The target is an AraC effector-binding domain-containing protein from Corynebacterium.

Target sequence: MTRDPITTSPAHIIVASRETVPVNRLQEYFDRAFTRAFEAVQSAGAQPAGPPRAYYFSPLTDVVDLAAGFPVAEEHAAAVEAAFPDLVHRIPESRVAVARHRGPYDQLGATWQEHTENVRQLGLQTGPVFWEEYVTMPTPEADPADMITDLYVTLA

Starting nanobody, numbered sequentially along the chain: DVQLVESGGGLVQAGGSLRLSCAASGFKYKPLYMYWGRQAPGKGREWVSGINLDGSQTAYASSVKGRFTISRDNAKNTLYLQMNNLKPEDTALYYCVKPEHFRISITDWDTTDYYWGQGTQVTVSS

A model of the two together, with the target as the first chain:
């Protein structure tokens, strides 16, 4: 029984500021990136098509190539691109492995290691792109054990 | 300039109801999340409730769950809190709260990263 199901992620659009950021400055990046992306989506007369996401285009070493923001429906991409051409990123259709993380964000690393190992045990190789989807609305009383983050990795 | 103006507070008997409103202005785009907070005499600021942009996600402090209902009207830039079955321990100054920036988690609820209104007083007598 496969714990981490394999499926097809359709081609889709993410509105996000893509930057190369030192790993020790990621919190600074996230503090501004989601707000900028959300404002861009709304200024174009659109709404997010789902929860906030962070896309990683490189391994997490001392610098990270990432884009944090929001998916939008294809019908709104042109309006966002006209006003904010640097913020529209087209993610191709891909085979992905998916894992659900229940817990605090500081445990995401452990879940990624398990997820990657599960893919390897299936005789598959991970591809170059992976992303996180932050399903749970932030609140001060949220039990960290109940926070949900979905983890996606493309397959080579 | 962000302005948050709460109204609808007052004196009410225990078991009664009140509906708070918050008129929000001075931001270019509607916030993804908005919250209610409160401060009882001699206590720190306490989170009460939160709501996302389209109202599909709501959350409540355990002390108010089942009694309070948060809603928002984005056309009017107005946040609401329907408070039912009020108890004396609900007596507090109630605040509308808007994050300055979007965050995927809240680690410091009462920091300067949030805009707070002036508050509306709710007093529940026994």
């Amino acid at each position: 029984m496969t714990r981490d199901p394999i499926t097809t992620s359709p081609a889709h659009i993410i509105v996000a500021s893509r930057e190369t950021v030192p790993v020790n400055r990621l919190q600074e990046y996230f503090d501004r990136a989601f707000t900028r992306a959300f404002e861009a989506v709304q200024s174009a007369g659109a709404q997010p098509a789902g929860p906030p996401r962070a896309y990683y285009f490189s391994p997490l070493t001392d610098v990270v190539d990432l884009a944090a923001g929001f998916p939008v429906a294809e019908e709104h991409a042109a309006a966002v691109e006209a006003a904010f051409p640097d913020l529209v990123h087209r993610i191709p259709e891909s085979r992905v492995a998916v894992a659900r993380h229940r817990g605090p964000y500081d445990q995401l690393g452990a879940t990624w290691q398990e997820h990657t190992e599960n893919v390897r045990q299936l005789g598959l190789q991970t591809g170059p792109v992976f992303w996180e989807e932050y399903v749970t609305m932030p609140t001060p009383e949220a039990d960290p054990a109940d926070m949900i983050t979905d983890l996606y990795v493309t397959l080579a | 300039d962000v302005q948050l103006v709460e109204s609808g507070g007052g004196l009410v008997q225990a078991g009664g109801s009140l509906r708070l409103s918050c008129a929000a202005s001075g931001f270019k785009y509607k916030p993804l999340y908005m919250y209610w907070g409160r401060q009882a005499p001699g206590k720190g600021r306490e989170w009460v409730s939160g709501i996302n942009l389209d109202g599909s996600q709501t959350a409540y402090a355990s002390s108010v769950k089942g009694r309070f209902t948060i809603s928002r009207d984005n056309a009017k830039n107005t946040l609401y809190l329907q408070m039912n079955n009020l108890k004396p321990e609900d007596t507090a100054l109630y605040y509308c709260v808007k994050p300055e920036h979007f965050r995927i988690s809240i680690t410091d609820w009462d920091t300067t990263d949030y805009y707070w209104g002036q508050g509306t007083q709710v007093t529940v007598s026994s």

All structures and binding outcomes here are computed predictions, not assay results.

The first round makes S105N in the binder's CDR3, and the prediction is essentially unchanged. Asparagine rests against the target's Tyr105 just as serine does. The neighboring binder residue Ile104 picks up a contact with target Pro52, to no evident benefit. The starting design remains the reference, the best design so far and the base for further substitutions.

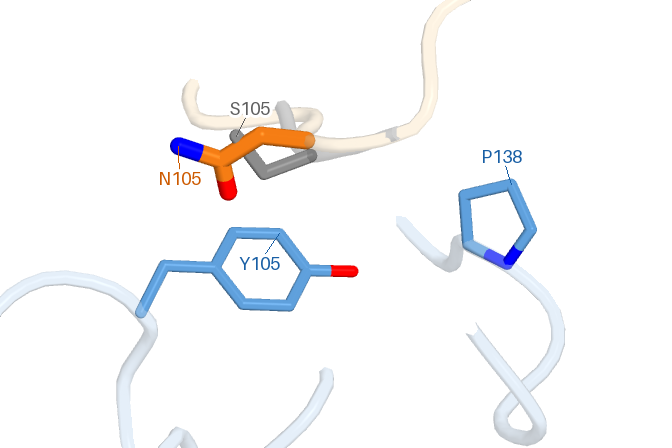
S105N beside target Tyr105 and Pro138, with the old side chain gray, the new one orange and target residues blue. Only one of the repeated predictions is pictured each time, with dashes for its possible hydrogen bonds; a bond that most other predictions lack is treated as absent in the text.

Round two combines K30Q/Q57Y, which comes out far behind in the prediction. In the reference, Lys30 of CDR1 makes a backbone hydrogen bond to target Gln42, and Gln57 of CDR2 bonds to the backbone of target Val135. The variant cannot be placed reliably on the target. A bulky tyrosine may be unable to reproduce the glutamine's bond, but the two substitutions are not separated here.

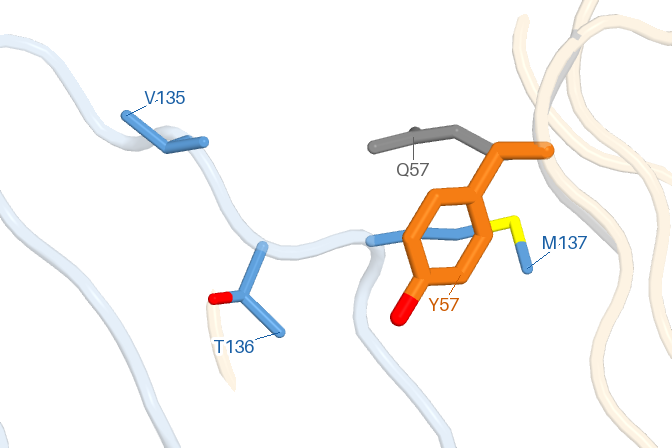
Q57Y near target Val135, Thr136 and Met137, with the variant laid onto the reference pose.

With K30E in round three, the design is about as likely to bind as the reference, by the model. The hydrogen bond to target Gln42 uses the binder's backbone and survives the charge reversal. This tolerance hints that Q57Y is the costlier half of the previous pair.

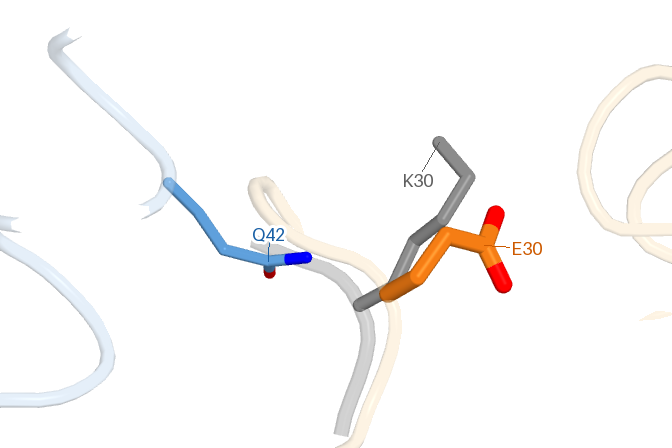
K30E next to target Gln42.

Round four, Y29K/S105Y, draws level with the reference in silico. In CDR1, Tyr29 lies across target Glu39, Gln42 and Ser43, whereas lysine keeps only Gln42. The binder's new tyrosine still meets the target's Tyr105, and adds packing and a hydrogen bond with target Gln27. A loss and a gain may cancel, or neither may matter much.

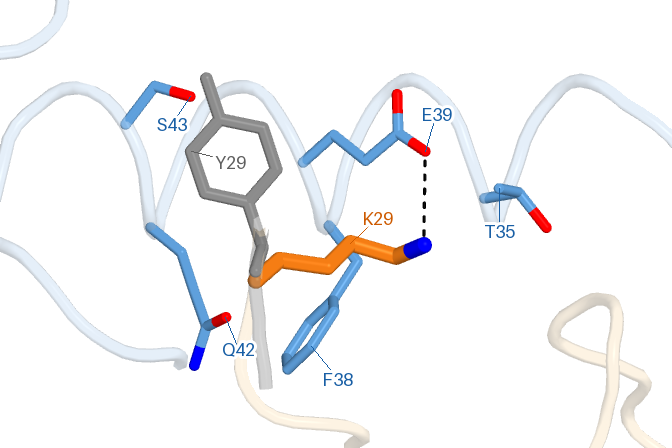
Y29K among target Thr35, Phe38, Glu39, Gln42 and Ser43.

Y29H, in round five, is neither favored nor disfavored by the calculation. The histidine ring covers the same target residues as tyrosine and adds a hydrogen bond to target Ser43. Such bonds often gain little because they replace bonds to water. The starting design is still the reference.

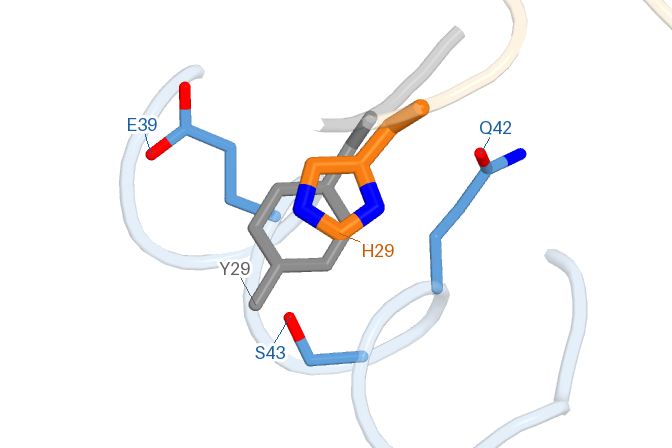
Y29H against target Glu39, Gln42 and Ser43.

Round six introduces D54F/F102D, which is predicted to bind far better and becomes the reference. Asp54 in CDR2 has no stable partner, but phenylalanine there reaches a hydrophobic patch formed by target Phe38, Val41, Pro48 and Phe70. In CDR3, Phe102 lies against target Phe34 and Pro52, with a backbone hydrogen bond to Thr35. Its replacement, Asp102, makes a backbone bond to target Asp31 instead, bringing two negative charges close together.

The pose also shifts. Binder Lys30, Leu32 and Arg103 gain contacts with target Phe38, Pro52 and Phe30, respectively, while binder Ile104 loses its packing against target Tyr105 and Tyr134. Burying the new ring plausibly outweighs the charge repulsion, although neither substitution is tested alone.

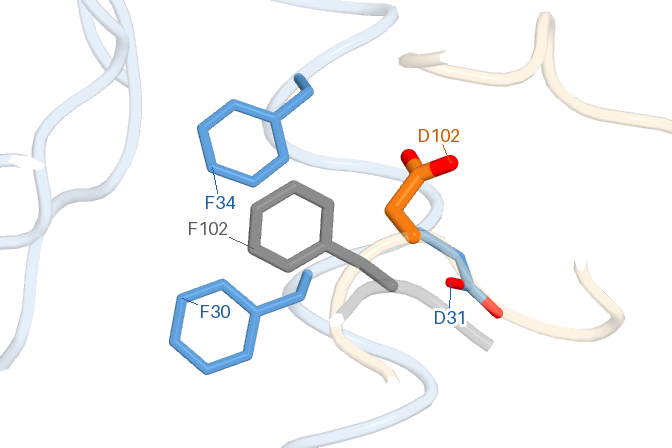
F102D near target Phe30, Asp31 and Phe34, with the old binder laid onto the new pose.

In round seven, I104G underperforms badly in silico. Binder Ile104 now only grazes the target's Tyr105, yet the glycine variant has no dependable pose. So faint a contact does not explain the loss. Glycine may make CDR3 too flexible to hold its binding shape.

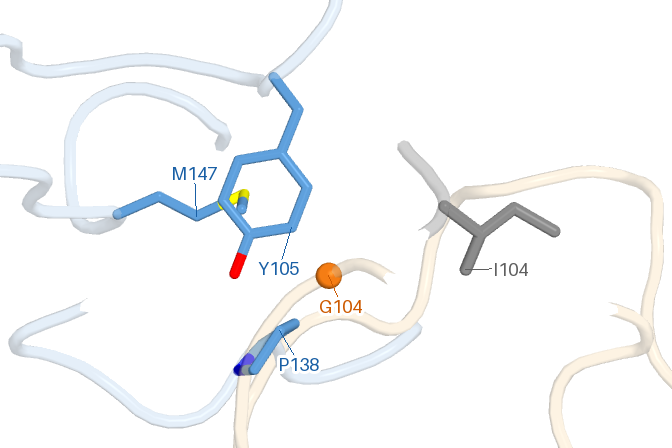
I104G near target Tyr105, Pro138 and Met147, with the variant laid onto the reference pose.

Round eight tries S105K, which comes out ahead in the prediction and is carried forward into the reference. Like serine, the lysine only brushes the target's Tyr105 and Asp106. Elsewhere, binder Tyr29 gains a hydrogen bond to target Glu28, and binder His101 loses one to target Gln27. A positive charge near the target's Asp106 may help, but no salt bridge appears and the contacts leave the cause open.

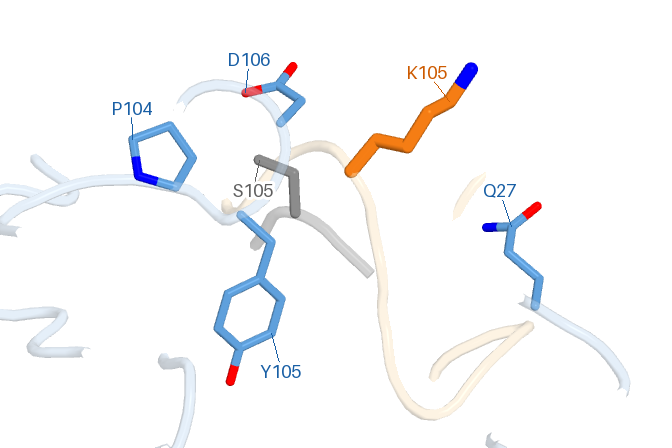
S105K with target Gln27, Pro104, Tyr105 and Asp106.

E100K in round nine leaves the prediction about where it was, and is not kept. Either side chain at this CDR3 position makes only glancing contact with target Asp31, perhaps too little for the sign of its charge to count.

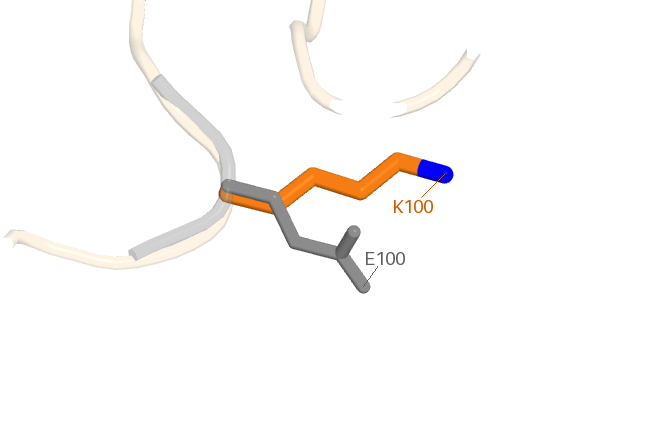
E100K, with no target residue close enough to be drawn.

Round ten makes F54M, and the design is predicted to bind worse. Methionine keeps target Phe38 and Pro48 but lets go of Val41 and Phe70. Binder Lys30, Leu32 and Tyr35 also lose their respective contacts with target Phe38, Phe70 and Met137, and a new salt bridge from Lys30 to target Glu39 does not compensate. A slender, flexible chain seems to fill the patch less well than a broad ring.

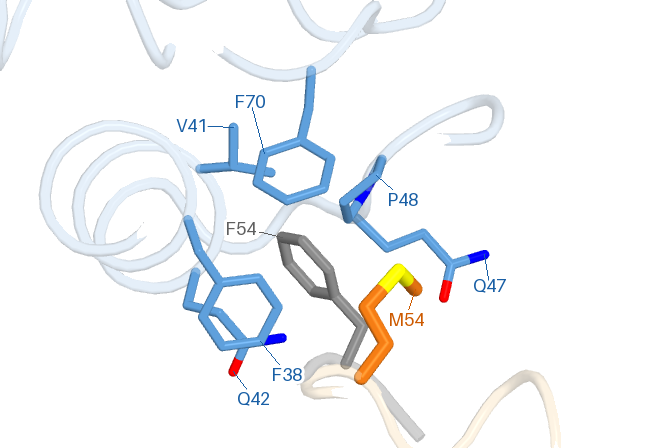
F54M among target Phe38, Val41, Pro48 and Phe70.

The calculation strongly disfavors L32T in round eleven. Leu32 of CDR1 nestles against target Phe34, Pro52 and Phe70, while the shorter, more polar threonine scarcely reaches Phe34. The bond from binder Tyr29 to target Glu28 disappears too. This nonpolar surface appears to need leucine's reach and hydrophobicity.

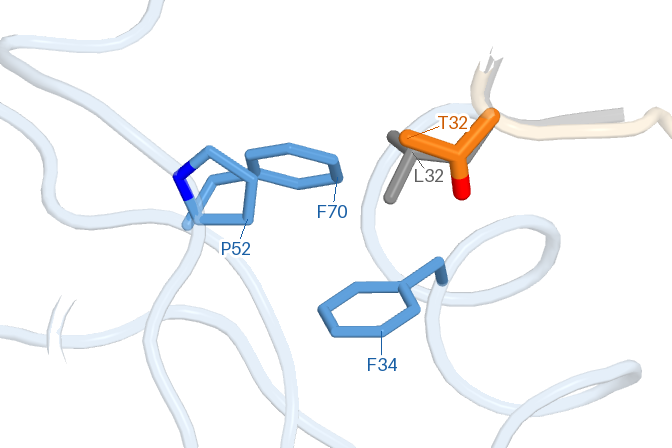
L32T facing target Phe34, Pro52 and Phe70.

Round twelve pairs Y29L/H101T, and the result is much less likely to bind, by the model. Leucine still lies along target Asp31, Arg32 and Thr35, and threonine in CDR3 still meets target Gln27 and Asp31. However, the hydrogen bonds from Tyr29 to target Glu28 and from His101 to target Asp31 are gone, as is binder Lys30's contact with target Phe38. Packing alone seems insufficient on this acidic helix, though the cost cannot be assigned to either substitution.

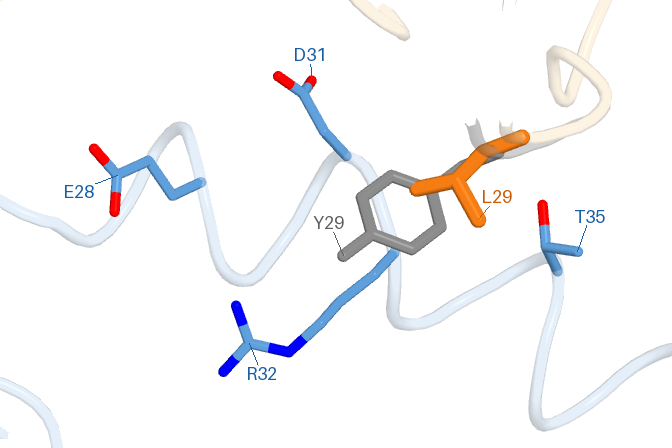
Y29L alongside target Glu28, Asp31, Arg32 and Thr35.

I51V, in round thirteen, performs on a par with the reference in silico and is not adopted. Both isoleucine and valine at this CDR2 position just skim target Met137, so trimming a carbon changes little.

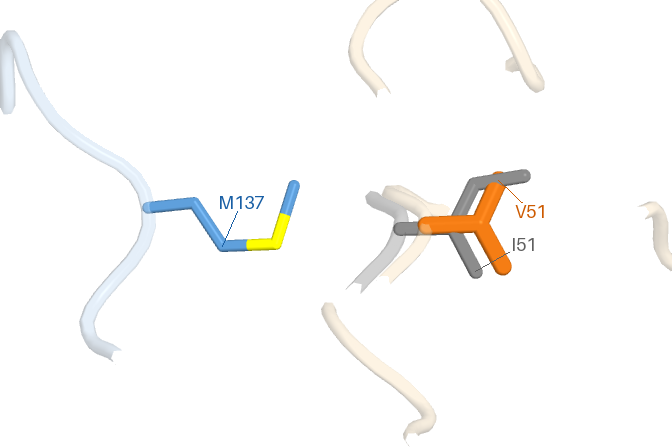
I51V near target Met137.

In round fourteen, Y35P/Y114R falls far behind in the prediction. Binder Tyr35 lies against Met137, Pro138 and Pro140 in a target loop and hydrogen-bonds to the backbone of Pro138, while Tyr114 of CDR3 also leans on target Pro140. No trustworthy pose emerges for the variant. Aromatic rings stack well on prolines, and both rings are removed here. The new proline could also distort the nanobody's own strand, so the cause remains uncertain.

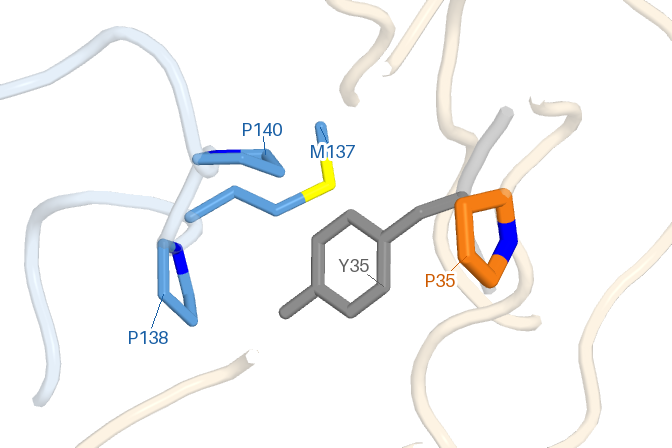
Y35P beside target Met137, Pro138 and Pro140.

Round fifteen, I51V/F54L, is disfavored by the calculation. Val51 again hardly meets target Met137, and since I51V alone is neutral, F54L is the likely cause. Leucine behaves like methionine, holding target Phe38 and Pro48 but missing Val41 and Phe70, with the same gains and losses elsewhere. Hydrophobicity alone apparently cannot replace the size and flat shape of Phe54.

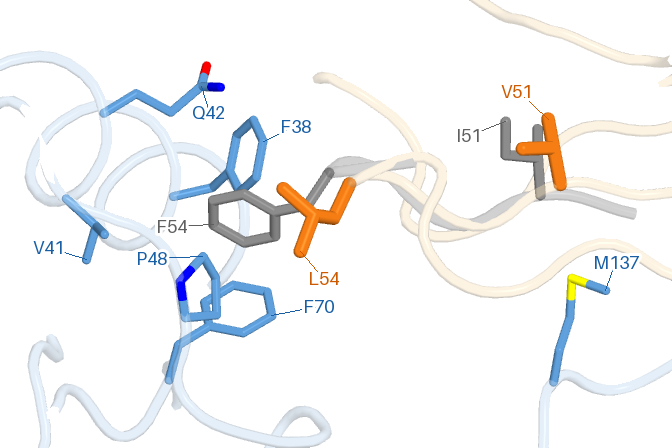
F54L and I51V with target Phe38, Val41, Pro48, Phe70 and Met137.

With T107A in round sixteen, predicted binding is about the same and the reference stands. Thr107 of CDR3 has no consistent target contact, and alanine only edges up to target Pro140, which suggests a peripheral position.

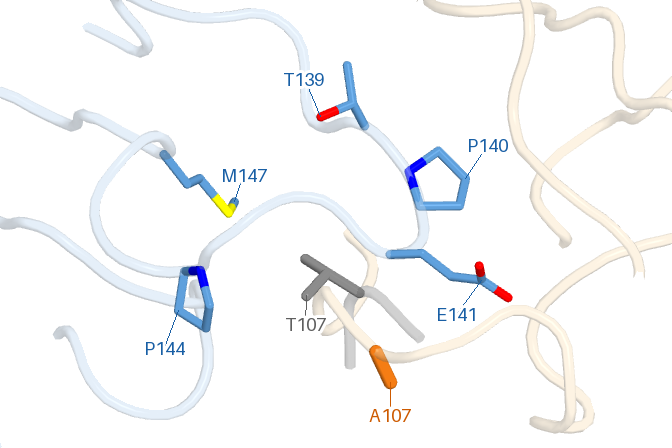
T107A near target Thr139, Pro140, Glu141, Pro144 and Met147.

Round seventeen makes Y29S/W109V, which is predicted to bind far worse. Serine loses the hydrogen bond to target Glu28 and the packing along Asp31, Arg32 and Thr35, retaining only faint contact. Valine in CDR3 still meets target Pro140, as tryptophan does, but binder Tyr35 loses target Met137. The contacts point more toward position 29, although removing the large tryptophan ring may contribute.

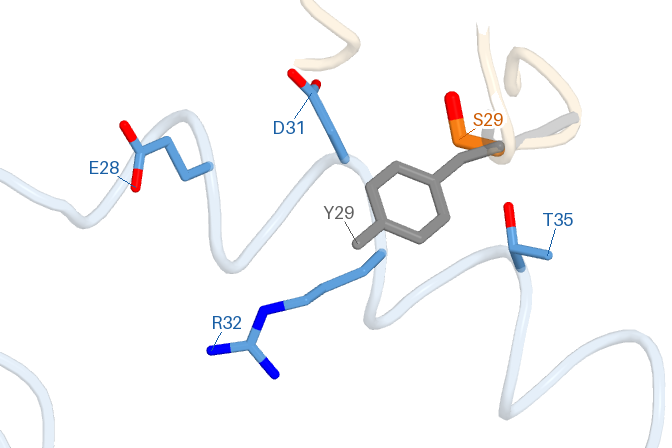
Y29S alongside target Glu28, Asp31, Arg32 and Thr35.

The best design overall is the reference from round eight, carrying D54F/F102D/S105K. It has a confidently modelled interface and is predicted to bind far better than the starting nanobody.

Final sequence: DVQLVESGGGLVQAGGSLRLSCAASGFKYKPLYMYWGRQAPGKGREWVSGINLFGSQTAYASSVKGRFTISRDNAKNTLYLQMNNLKPEDTALYYCVKPEHDRIKITDWDTTDYYWGQGTQVTVSS

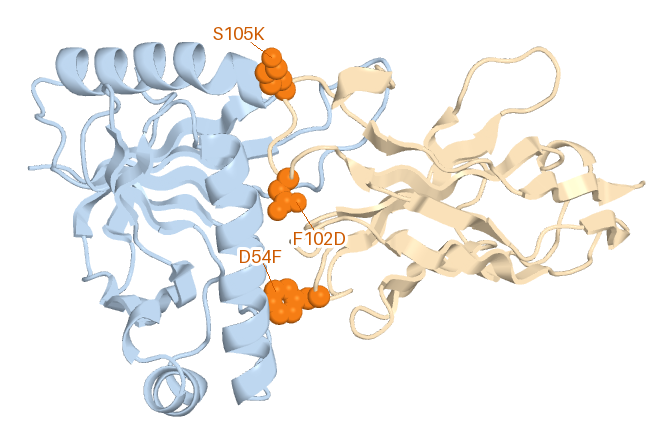
The final complex, with the target pale blue, the binder pale orange and the side chains of D54F/F102D/S105K as orange spheres.

The predictions favor a binder that covers the target's hydrophobic surface at Phe34, Phe38, Val41, Pro48, Pro52 and Phe70, using phenylalanine at binder position 54 and leucine at 32. Along the acidic helix, they appear to favor side chains that both pack and hydrogen-bond, as Tyr29 does at target Glu28 and His101 at target Asp31. Binder Arg103 adds a salt bridge to target Glu132, and lysine is preferred over serine at binder position 105. The target loop from Val135 to Pro140 is met by the binder's aromatic Tyr33, Tyr35, Trp47, Trp109 and Tyr114, and by a hydrogen bond from Gln57, though none of these is tested alone.

In the binder, the calculations argue against methionine or leucine at 54, threonine at 32 and glycine at 104, despite that residue's sparse contacts. Paired substitutions also warn against stripping the hydrogen bonds to the helix or the rings around the loop. Positions 51, 100 and 107 tolerate the substitutions tried without gaining from them. Tolerance seen before a pose shift, as at position 29, should not be assumed to hold afterward.